Mutations in a minibinder against a bacterial lipase

The target is a bacterial lipase, an enzyme that hydrolyses the ester bonds of fats. The site in question spans helices and loops, with aromatic side chains lying among acidic and basic ones.

Target sequence: MSEPGTLLHHEEIATSVVGAKAWRIRYSSRDVNDLEHAVTGLVIAPTGNETNRPILTWAHGTTGLGDGACPSAQPDPARELTTYFTAEATQQIDYGVPGVQGFIDAGWVVCATDYQGLGTPGMHHYIVNRSNARDAVNIVHAARSLPAGAGTVVACSGWSQGGGTAAAVAELDPEDFGDLTLIGSVCMSPGVPSIALEHPSGPTAGLTNEAVAPDSHLVMMLCGVHAANPRELDLADVFTPLGIEIIETAWNSQPVHHLNDTIARLFRLKGPILQSPPRNFDAWKQAIIRGSAAQVKPICPVLVCVDSFEEGTVVPVVWQQAYSTAATALGGLIEVRDYPNDDHFSLPQSCADDSRAWLTRLLP

Starting binder, a helical protein of 84 residues: MKKYTPAQRELLEYIDELIDKMIEEVRESYKRGGSIYAMAEYFKRILYRLAKKFAKKYGMNRKELVRYIDERFDEKYDKFLDEI

Backbone model:
């Protein structure tokens, strides 16, 4: 029974970040139901003995549901963000931290949680913003037990799934922060499932289209919300027996894109993997909403970085705008910046320097 | 039905040929154990950037050209999926 944010294990690792030292860590955290679990992640800090350093906690995007998709378990993981999309497709997930060199040069400690379930027992609560947000804060508490020089001033930055995580970090209760002070949160192309549910092009449309294989992100969202609400939801409500078999055999080992390949092939060979119509779907919608950001007044300024090339290549611009509108209506201080030449995958590196400058102005 | 100029028609034929080559690269990646979905999305990112450039150069509606690309790519990709 560890207090959340307790450092359980650490190992110094190599880093390609100049002037930095890095650790892979394991720490205690709690999920959206306040259940204890262990999480892994990275801490990257400037060399030297300075104290009271500001801390960035990085929230990563979609990688998968299980151990095959763990960012800190990748080769040379303490590095600048690298993305899967290459012609060789030899990298299996995106990993690394965008603009990490700039933060280290400016004297920040950088934390990067893996989220529960990625590299640890149990299924990842994929895109359950509020569950992932606690892991992103608790790594900061744990990092203060390292010789990293970490202080108590914290900022969050996140992309895609992690953009929704960063939004939810700004909505956490004061008890999650303890003596930490959250000064700002940056949401890059944020994925907020409750916002997506309310739009005609959202996941509800995917659930009713029997003519095509479902995208692995939809399958993973259903798996993640079930993992966070196992007493209320039954996988058979939304998955066929084939769908359940695919999940049971592939969830832990296959990253998001390989899972998509498996789904697409088995759909073509064996038929539907989703129930149509789904059962008990009002309970599923409520569970998705409960786990989402945009429910509570943000406790710090929020910057939303919008990739508007082709009106949003993964997260539509209208969803990102709807989040910004909802957070503003809750009383949040929301700034929106448009990046018209960026798509979903170029955005984090393109906006990293802007994000660091914005957060720097918020330092006490 | 919308009519295209001869130059615009040649562009659409070039795009079709480019997509064919891209699907062959997806096939080669599949043989090596790569993700075909990830590679297909990578190629679509390239095609959308080209569509912006070509729509301006050839006086075409950009969203219309993107829709053409999506339809042709998805058709050829679905045929590829049927083969494997």
């Amino acid at each position: 029974m560890s207090e959340p944010g307790t450092l359980l294990h650490h190992e110094e690792i190599a880093t390609s970040v100049v002037g930095a030292k890095a650790w892979r860590i394991r720490y205690s955290s709690r999920d959206v139901n306040d259940l204890e679990h262990a999480v892994t992640g990275l801490v990257i800090a400037p060399t030297g003995n300075e104290t009271n350093r500001p801390i960035l906690t990085w929230a990563h995007g979609t990688t998968g549901l299980g151990d095959g998709a763990c960012p800190s378990a990748q080769p040379d993981p303490a590095r600048e963000l690298t993305t899967y999309f290459t012609a060789e497709a030899t990298q299996q997930i995106d990993y690394g931290v965008p603009g990490v060199q700039g933060f280290i040069d400016a004297g920040w400690v950088v934390c990067a949680t893996d989220y529960q379930g990625l590299g640890t027992p149990g299924m990842h609560h994929y895109i359950v913003n509020r569950s992932n947000a606690r892991d992103a804060v608790n790594i900061v508490h744990a990092a203060r037990s390292l010789p990293a020089g970490a202080g108590t001033v914290v900022a969050c930055s996140g992309w895609s799934q992690g953009g929704g995580t960063a939004a939810a970090v700004a909505e956490l209760d004061p008890e999650d922060f303890g003596d930490l002070t959250l000064i700002g949160s940056v949401c890059m192309s944020p994925g907020v499932p409750s916002i997506a549910l309310e739009h005609p092009s959202g996941p509800t449309a995917g659930l009713t289209n029997e003519a095509v294989a479902p995208d692995s992100h939809l399958v993973m969202m259903l798996c993640g919300v079930h993992a966070a609400n196992p007493r209320e939801l039954d996988l058979a409500d939304v998955f066929t027996p084939l769908g359940i078999e695919i999940i049971e055999t592939a969830w832990n080992s296959q990253p998001v894109h390989h899972l998509n390949d498996t789904i697409a092939r088995l759909f073509r060979l064996k038929g539907p993997i989703l129930q149509s119509p789904p059962r008990n779907f009002d309970a599923w919608k409520q569970a998705i909403i409960r786990g989402s950001a945009a429910q509570v007044k943000p406790i710090c300024p929020v910057l939303v970085c919008v990739d508007s090339f082709e009106e949003g290549t993964v997260v539509p611009v209208v969803w990102q705008q709807a989040y910004s509108t909802a957070a503003t209506a809750l009383g949040g201080l929301i700034e929106v910046r448009d990046y018209p030449n960026d798509d979903h995958f170029s955005l984090p590196q393109s906006c990293a320097d802007d994000s660091r400058a914005w957060l720097t102005r918020l330092l006490p | 039905m919308k009519k295209y100029t001869p130059a615009q028609r040649e562009l659409l034929e070039y795009i079709d040929e480019l997509i064919d080559k891209m699907i062959e690269e997806v096939r080669e990646s599949y043989k090596r154990g790569g993700s075909i979905y990830a590679m297909a999305e990578y190629f679509k990112r390239i095609l959308y950037r080209l569509a912006k450039k070509f729509a301006k150069k050839y006086g075409m509606n950009r969203k219309e050209l993107v829709r053409y690309i999506d339809e042709r790519f998805d058709e050829k990709y679905d045929k590829f999926l049927d083969e494997i």

Nothing here comes from measurement: the structures and the effects of the mutations are all computed. In the starting model, the binder's second helix runs from target H257 and D261, past F85 and F345, to D343 and F309. Its third helix reaches target E310 and E311 at one end and R268 at the other. Each candidate is made from the working design, meaning the best so far, and compared with it.

1. The first candidate is M39→F/R45→H, both in helix 2. Binder M39 rests against target A87, while R45 forms a salt bridge with target D343 and lies against F345. When the pair is introduced, the predicted complex is far weaker, and the starting design stays. The candidate cannot be placed reliably on the target, so there are no new contacts to read. A lost salt bridge or a bulky ring at position 39 could each be responsible.

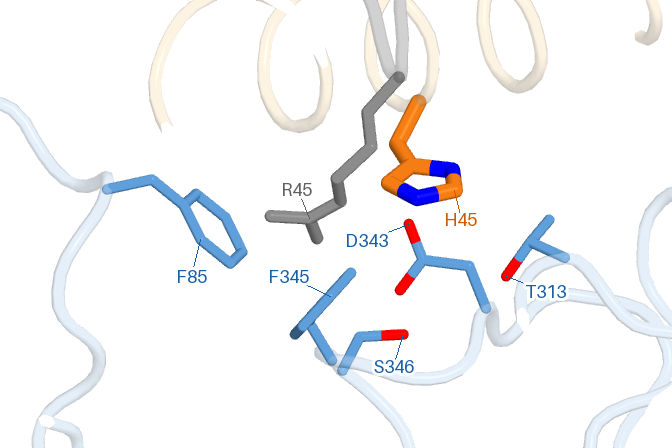
Binder R45→H near target F85, D343 and F345, with the old side chain gray, the new one orange and target residues blue. These views use one predicted model apiece and draw its polar contacts as dashes; a bond that most other predictions lack is treated as absent in the text.

2. E41→I replaces a helix 2 glutamate that lies against target F85. This variant is predicted to bind more tightly, and it becomes the working design. The isoleucine touches both F85 and F345 of the target, and farther off, binder D78 gains a backbone hydrogen bond to target R268. A branched hydrocarbon probably suits these rings better than a carboxylate, which is costly to withdraw from water.

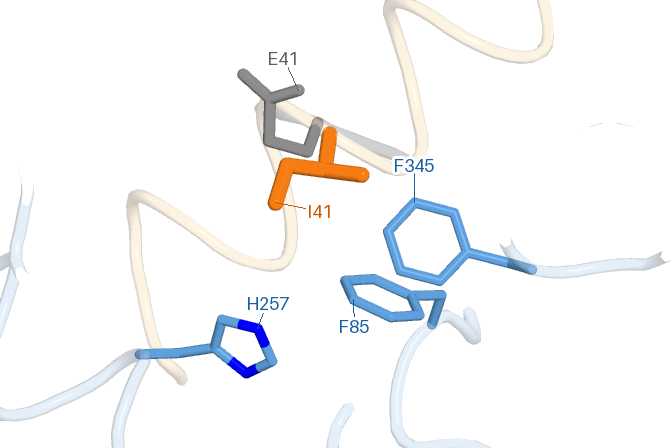
Binder E41→I with target F85, H257 and F345.

3. K3→G removes a side chain from the binder's N-terminal loop, where the lysine has no lasting contact with the target. Relative to the working design, the mutation gives an equivalent binder in the prediction, and it is not kept. The glycine makes no lasting contact either, as one would expect this far from the interface.

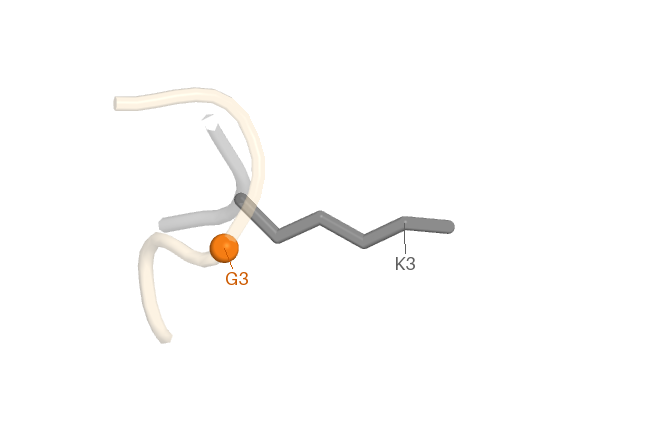
Binder K3→G, with no target residue close enough to be drawn.

4. Y42→K/K52→H changes two positions along helix 2. Binder Y42 lies across target F85, T86 and A87, while K52 only grazes target F309 and N341. With both mutations in place the modelled complex is tighter, and they join I41 in the working design. K42 touches only F85, while H52 sits against F309 and hydrogen-bonds to target E310. Binder V66 also comes against E310, although R45 loses some packing with target D343 and I84 loses its backbone hydrogen bond to target R265. The closer fit around F309 and E310 is a plausible source of the gain, but neither mutation is tested alone.

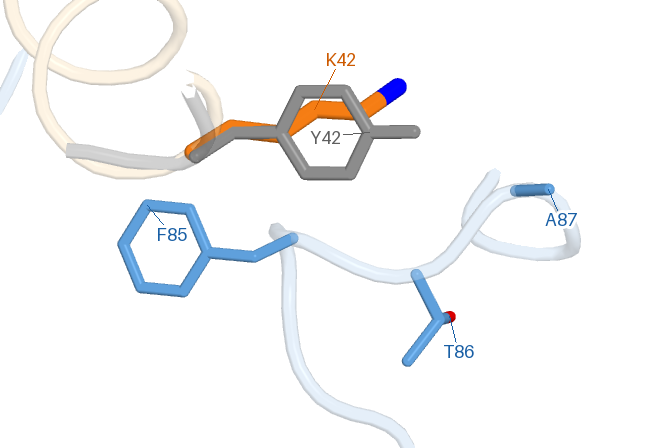
Binder Y42→K beside target F85, T86 and A87.

5. Next comes R45→E/Y48→H, again in helix 2. Binder R45 pairs with target D343 and touches F345, and Y48 leans on target F309. The variant is expected to bind far less tightly than the working design and is dropped. E45 still touches F345 but puts a negative charge beside D343. H48 contacts target E310 and hydrogen-bonds to it, while helix 3 loses the salt bridges from R62 to target E310 and from K63 to target E311, along with the V66 contact. Repulsion at D343 is a likely cause, though the disturbance around E310 may contribute too.

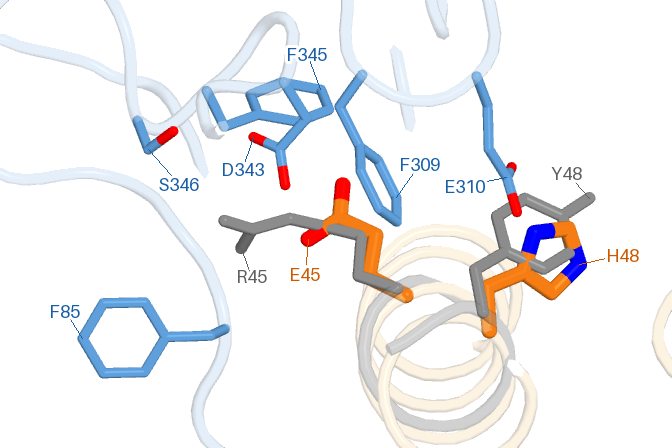
Binder R45→E/Y48→H with target F309, E310, D343 and F345.

6. Y37→S shrinks a residue near the start of helix 2. The tyrosine hydrogen-bonds to target D215, rests on H257 and N260, and bonds through its backbone to D261. Against the working design this is computed to be an equivalent binder, so Y37 stays. The serine gives up D215 and H257, but keeps the backbone bond and makes its own hydrogen bonds to N260 and D261. These nearer polar contacts may compensate for the missing ring.

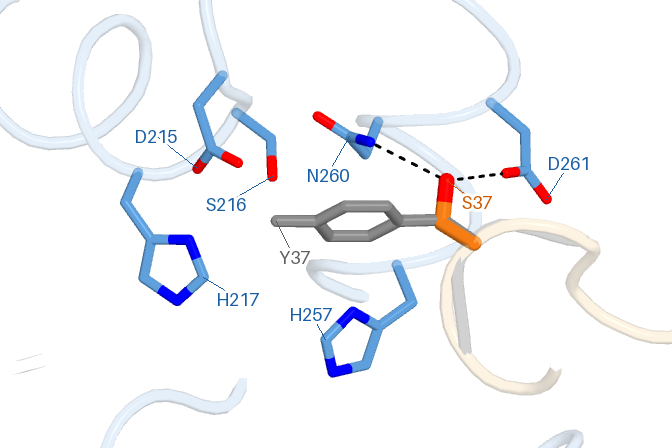
Binder Y37→S among target D215, H257, N260 and D261.

7. S35→K falls in the loop leading into helix 2. The serine nestles against target Y84, H257 and H258, hydrogen-bonding to the H257 backbone and to D261. When lysine is introduced, the predicted complex is far weaker, and S35 is retained. K35 touches target Q92 in place of all those partners, and binder G33 loses its backbone hydrogen bond to H258. Lysine might seem a natural partner for D261, but this niche apparently has room only for a short side chain.

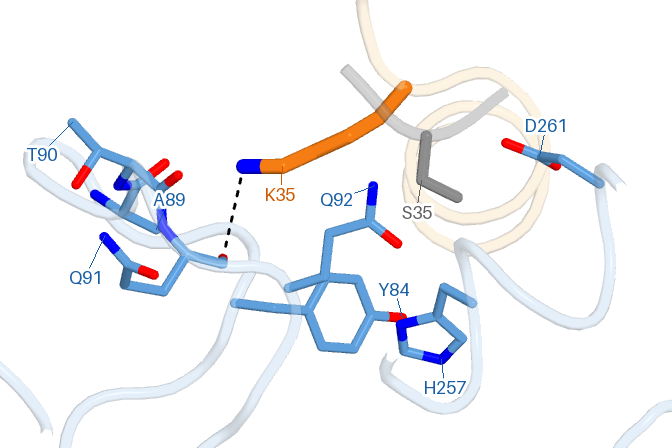
Binder S35→K with target Y84, Q92, H257 and D261.

8. R49→V replaces a helix 2 arginine that lies along target F309, hydrogen-bonds to the N341 backbone and forms a salt bridge with D343. The variant is predicted to bind less tightly than the working design and is set aside. Valine keeps the F309 contact but neither polar interaction, and binder V66 comes away from target E310. Hydrophobic contact evidently does only part of the job here, with the rest probably depending on arginine's reach and charged tip.

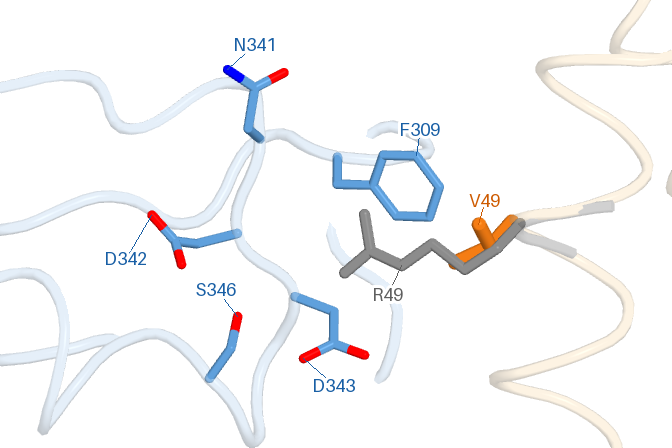
Binder R49→V near target F309, N341 and D343.

9. V66→I slightly enlarges a helix 3 residue that touches target E310. Relative to the working design, modelled binding is about the same, and the valine stays. Isoleucine meets the same glutamate and finds no new partner, so the extra carbon seems to have little to offer.

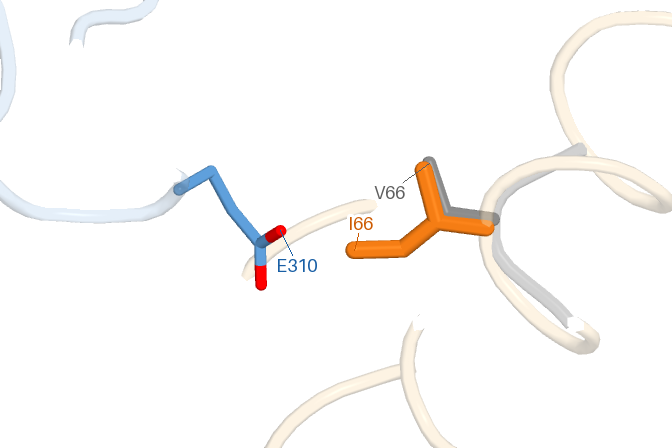
Binder V66→I beside target E310.

10. K42→L/R49→E removes two positive charges from helix 2. Binder K42 rests on target F85, and R49 engages target F309, N341 and D343. With these mutations the computed complex is far weaker, and neither is carried forward. L42 only brushes F85 and T86, while E49 keeps F309 but loses the polar partners. The drop is larger than with valine at 49, which would fit an acid being unwelcome near D343, but the leucine may share the blame.

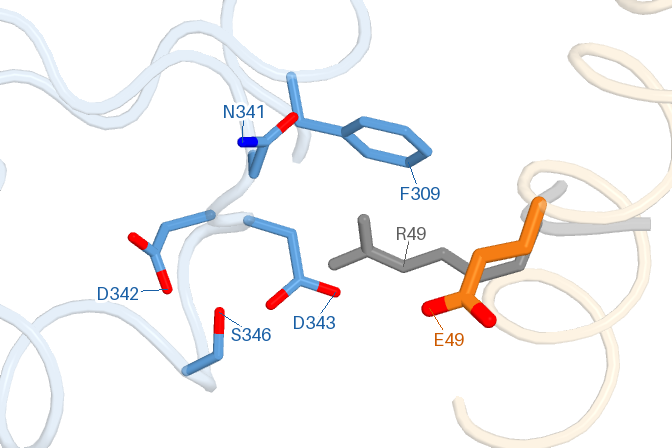
Binder R49→E with target F309, N341, D342 and D343.

11. Y77→R changes a helix 3 tyrosine that makes only glancing contact with target D261. This variant is predicted to bind more tightly, and it becomes the working design. The arginine itself has no persistent contact with the target, though binder R45 now fits against target D343, and binder D78 against target R268. The contacts do not really explain the gain. Longer-range attraction to D261 or a small shift of the helices is possible.

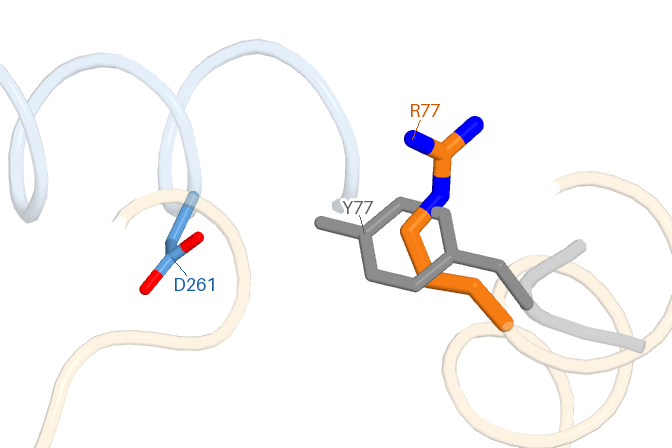
Binder Y77→R near target D261.

12. I41→V/R45→K shortens two neighbours on helix 2. Both touch target F85 and F345, and R45 also forms its salt bridge with D343. Relative to the working design, the pair makes a poorer binder in the prediction and is not kept. V41 and K45 retain all those partners, so the cause is not obvious. Elsewhere, binder Y48 and V66 lose contact with target E310, while I84 regains its backbone bond to target R265. The smaller side chains may fit less snugly, but their effects cannot be separated.

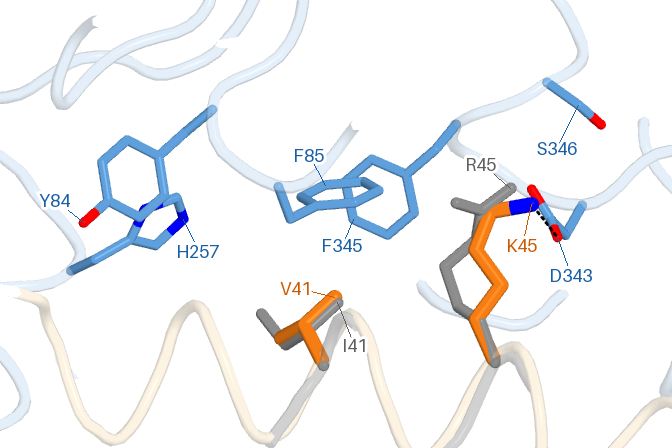
Binder I41→V/R45→K with target F85, D343 and F345.

13. G33→S adds a side chain in the loop before helix 2, where the glycine backbone hydrogen-bonds to target H258. When serine is introduced, the modelled complex is far weaker, so G33 stays. S33 loses that bond and hardly reaches H258. Binder Y48 and V66 also leave target E310, although I84 recovers its bond to target R265. Glycine can adopt backbone angles that strain other residues, and the loop may need that freedom to meet H258.

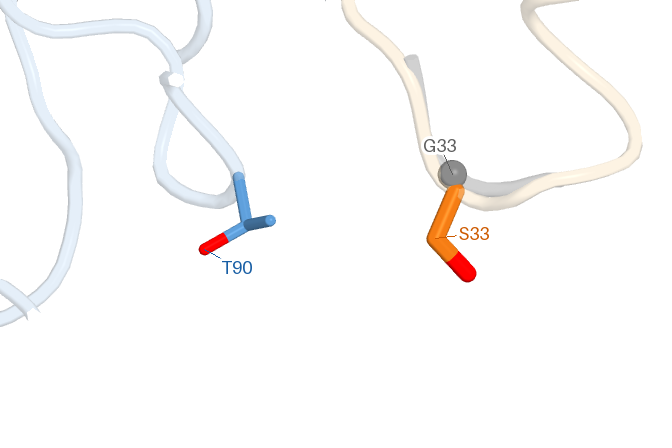
Binder G33→S near target T90.

The best design overall carries E41→I/Y42→K/K52→H/Y77→R. It is predicted to bind far better than the starting design, and its interface is modelled with confidence.

Final sequence: MKKYTPAQRELLEYIDELIDKMIEEVRESYKRGGSIYAMAIKFKRILYRLAHKFAKKYGMNRKELVRYIDERFDEKRDKFLDEI

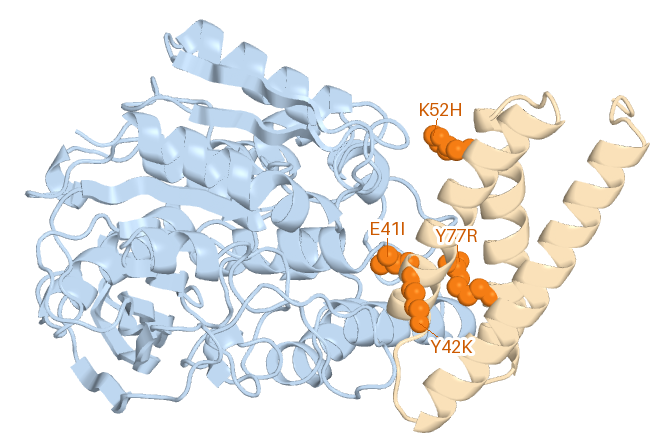
The whole final complex, with the target pale blue, the binder pale orange and the side chains that differ from the start as orange spheres.

For this target, the predictions favor a compact binder loop against target H257, H258 and D261, with glycine at 33 and a small hydrogen-bonding serine at 35. The backbone of binder residues 36 and 37 also holds D261, and position 37 accepts either tyrosine or serine.

Along helix 2, they favor a hydrophobic isoleucine at 41 against target F85 and F345, and arginines at 45 and 49 facing the loop around target D343. In the final model R45 supplies the salt bridge, while R49 holds target F309 and the N341 backbone. The case for R45 rests on paired mutations, as does the case for K42 and H52. Binder Y48 and H52 cover target F309 and E310.

Helix 3 supplies complementary charges, with R62 facing target E310 and E311, and D78 and D82 facing target R268, though none of these is tested by mutation. Arginine is favored over tyrosine at 77 without a clear contact to explain it, and valine or isoleucine serves at 66. The predictions argue against enlarging the loop residues at 33 and 35, shortening the arginines at 45 and 49, and bringing acidic side chains toward target D343.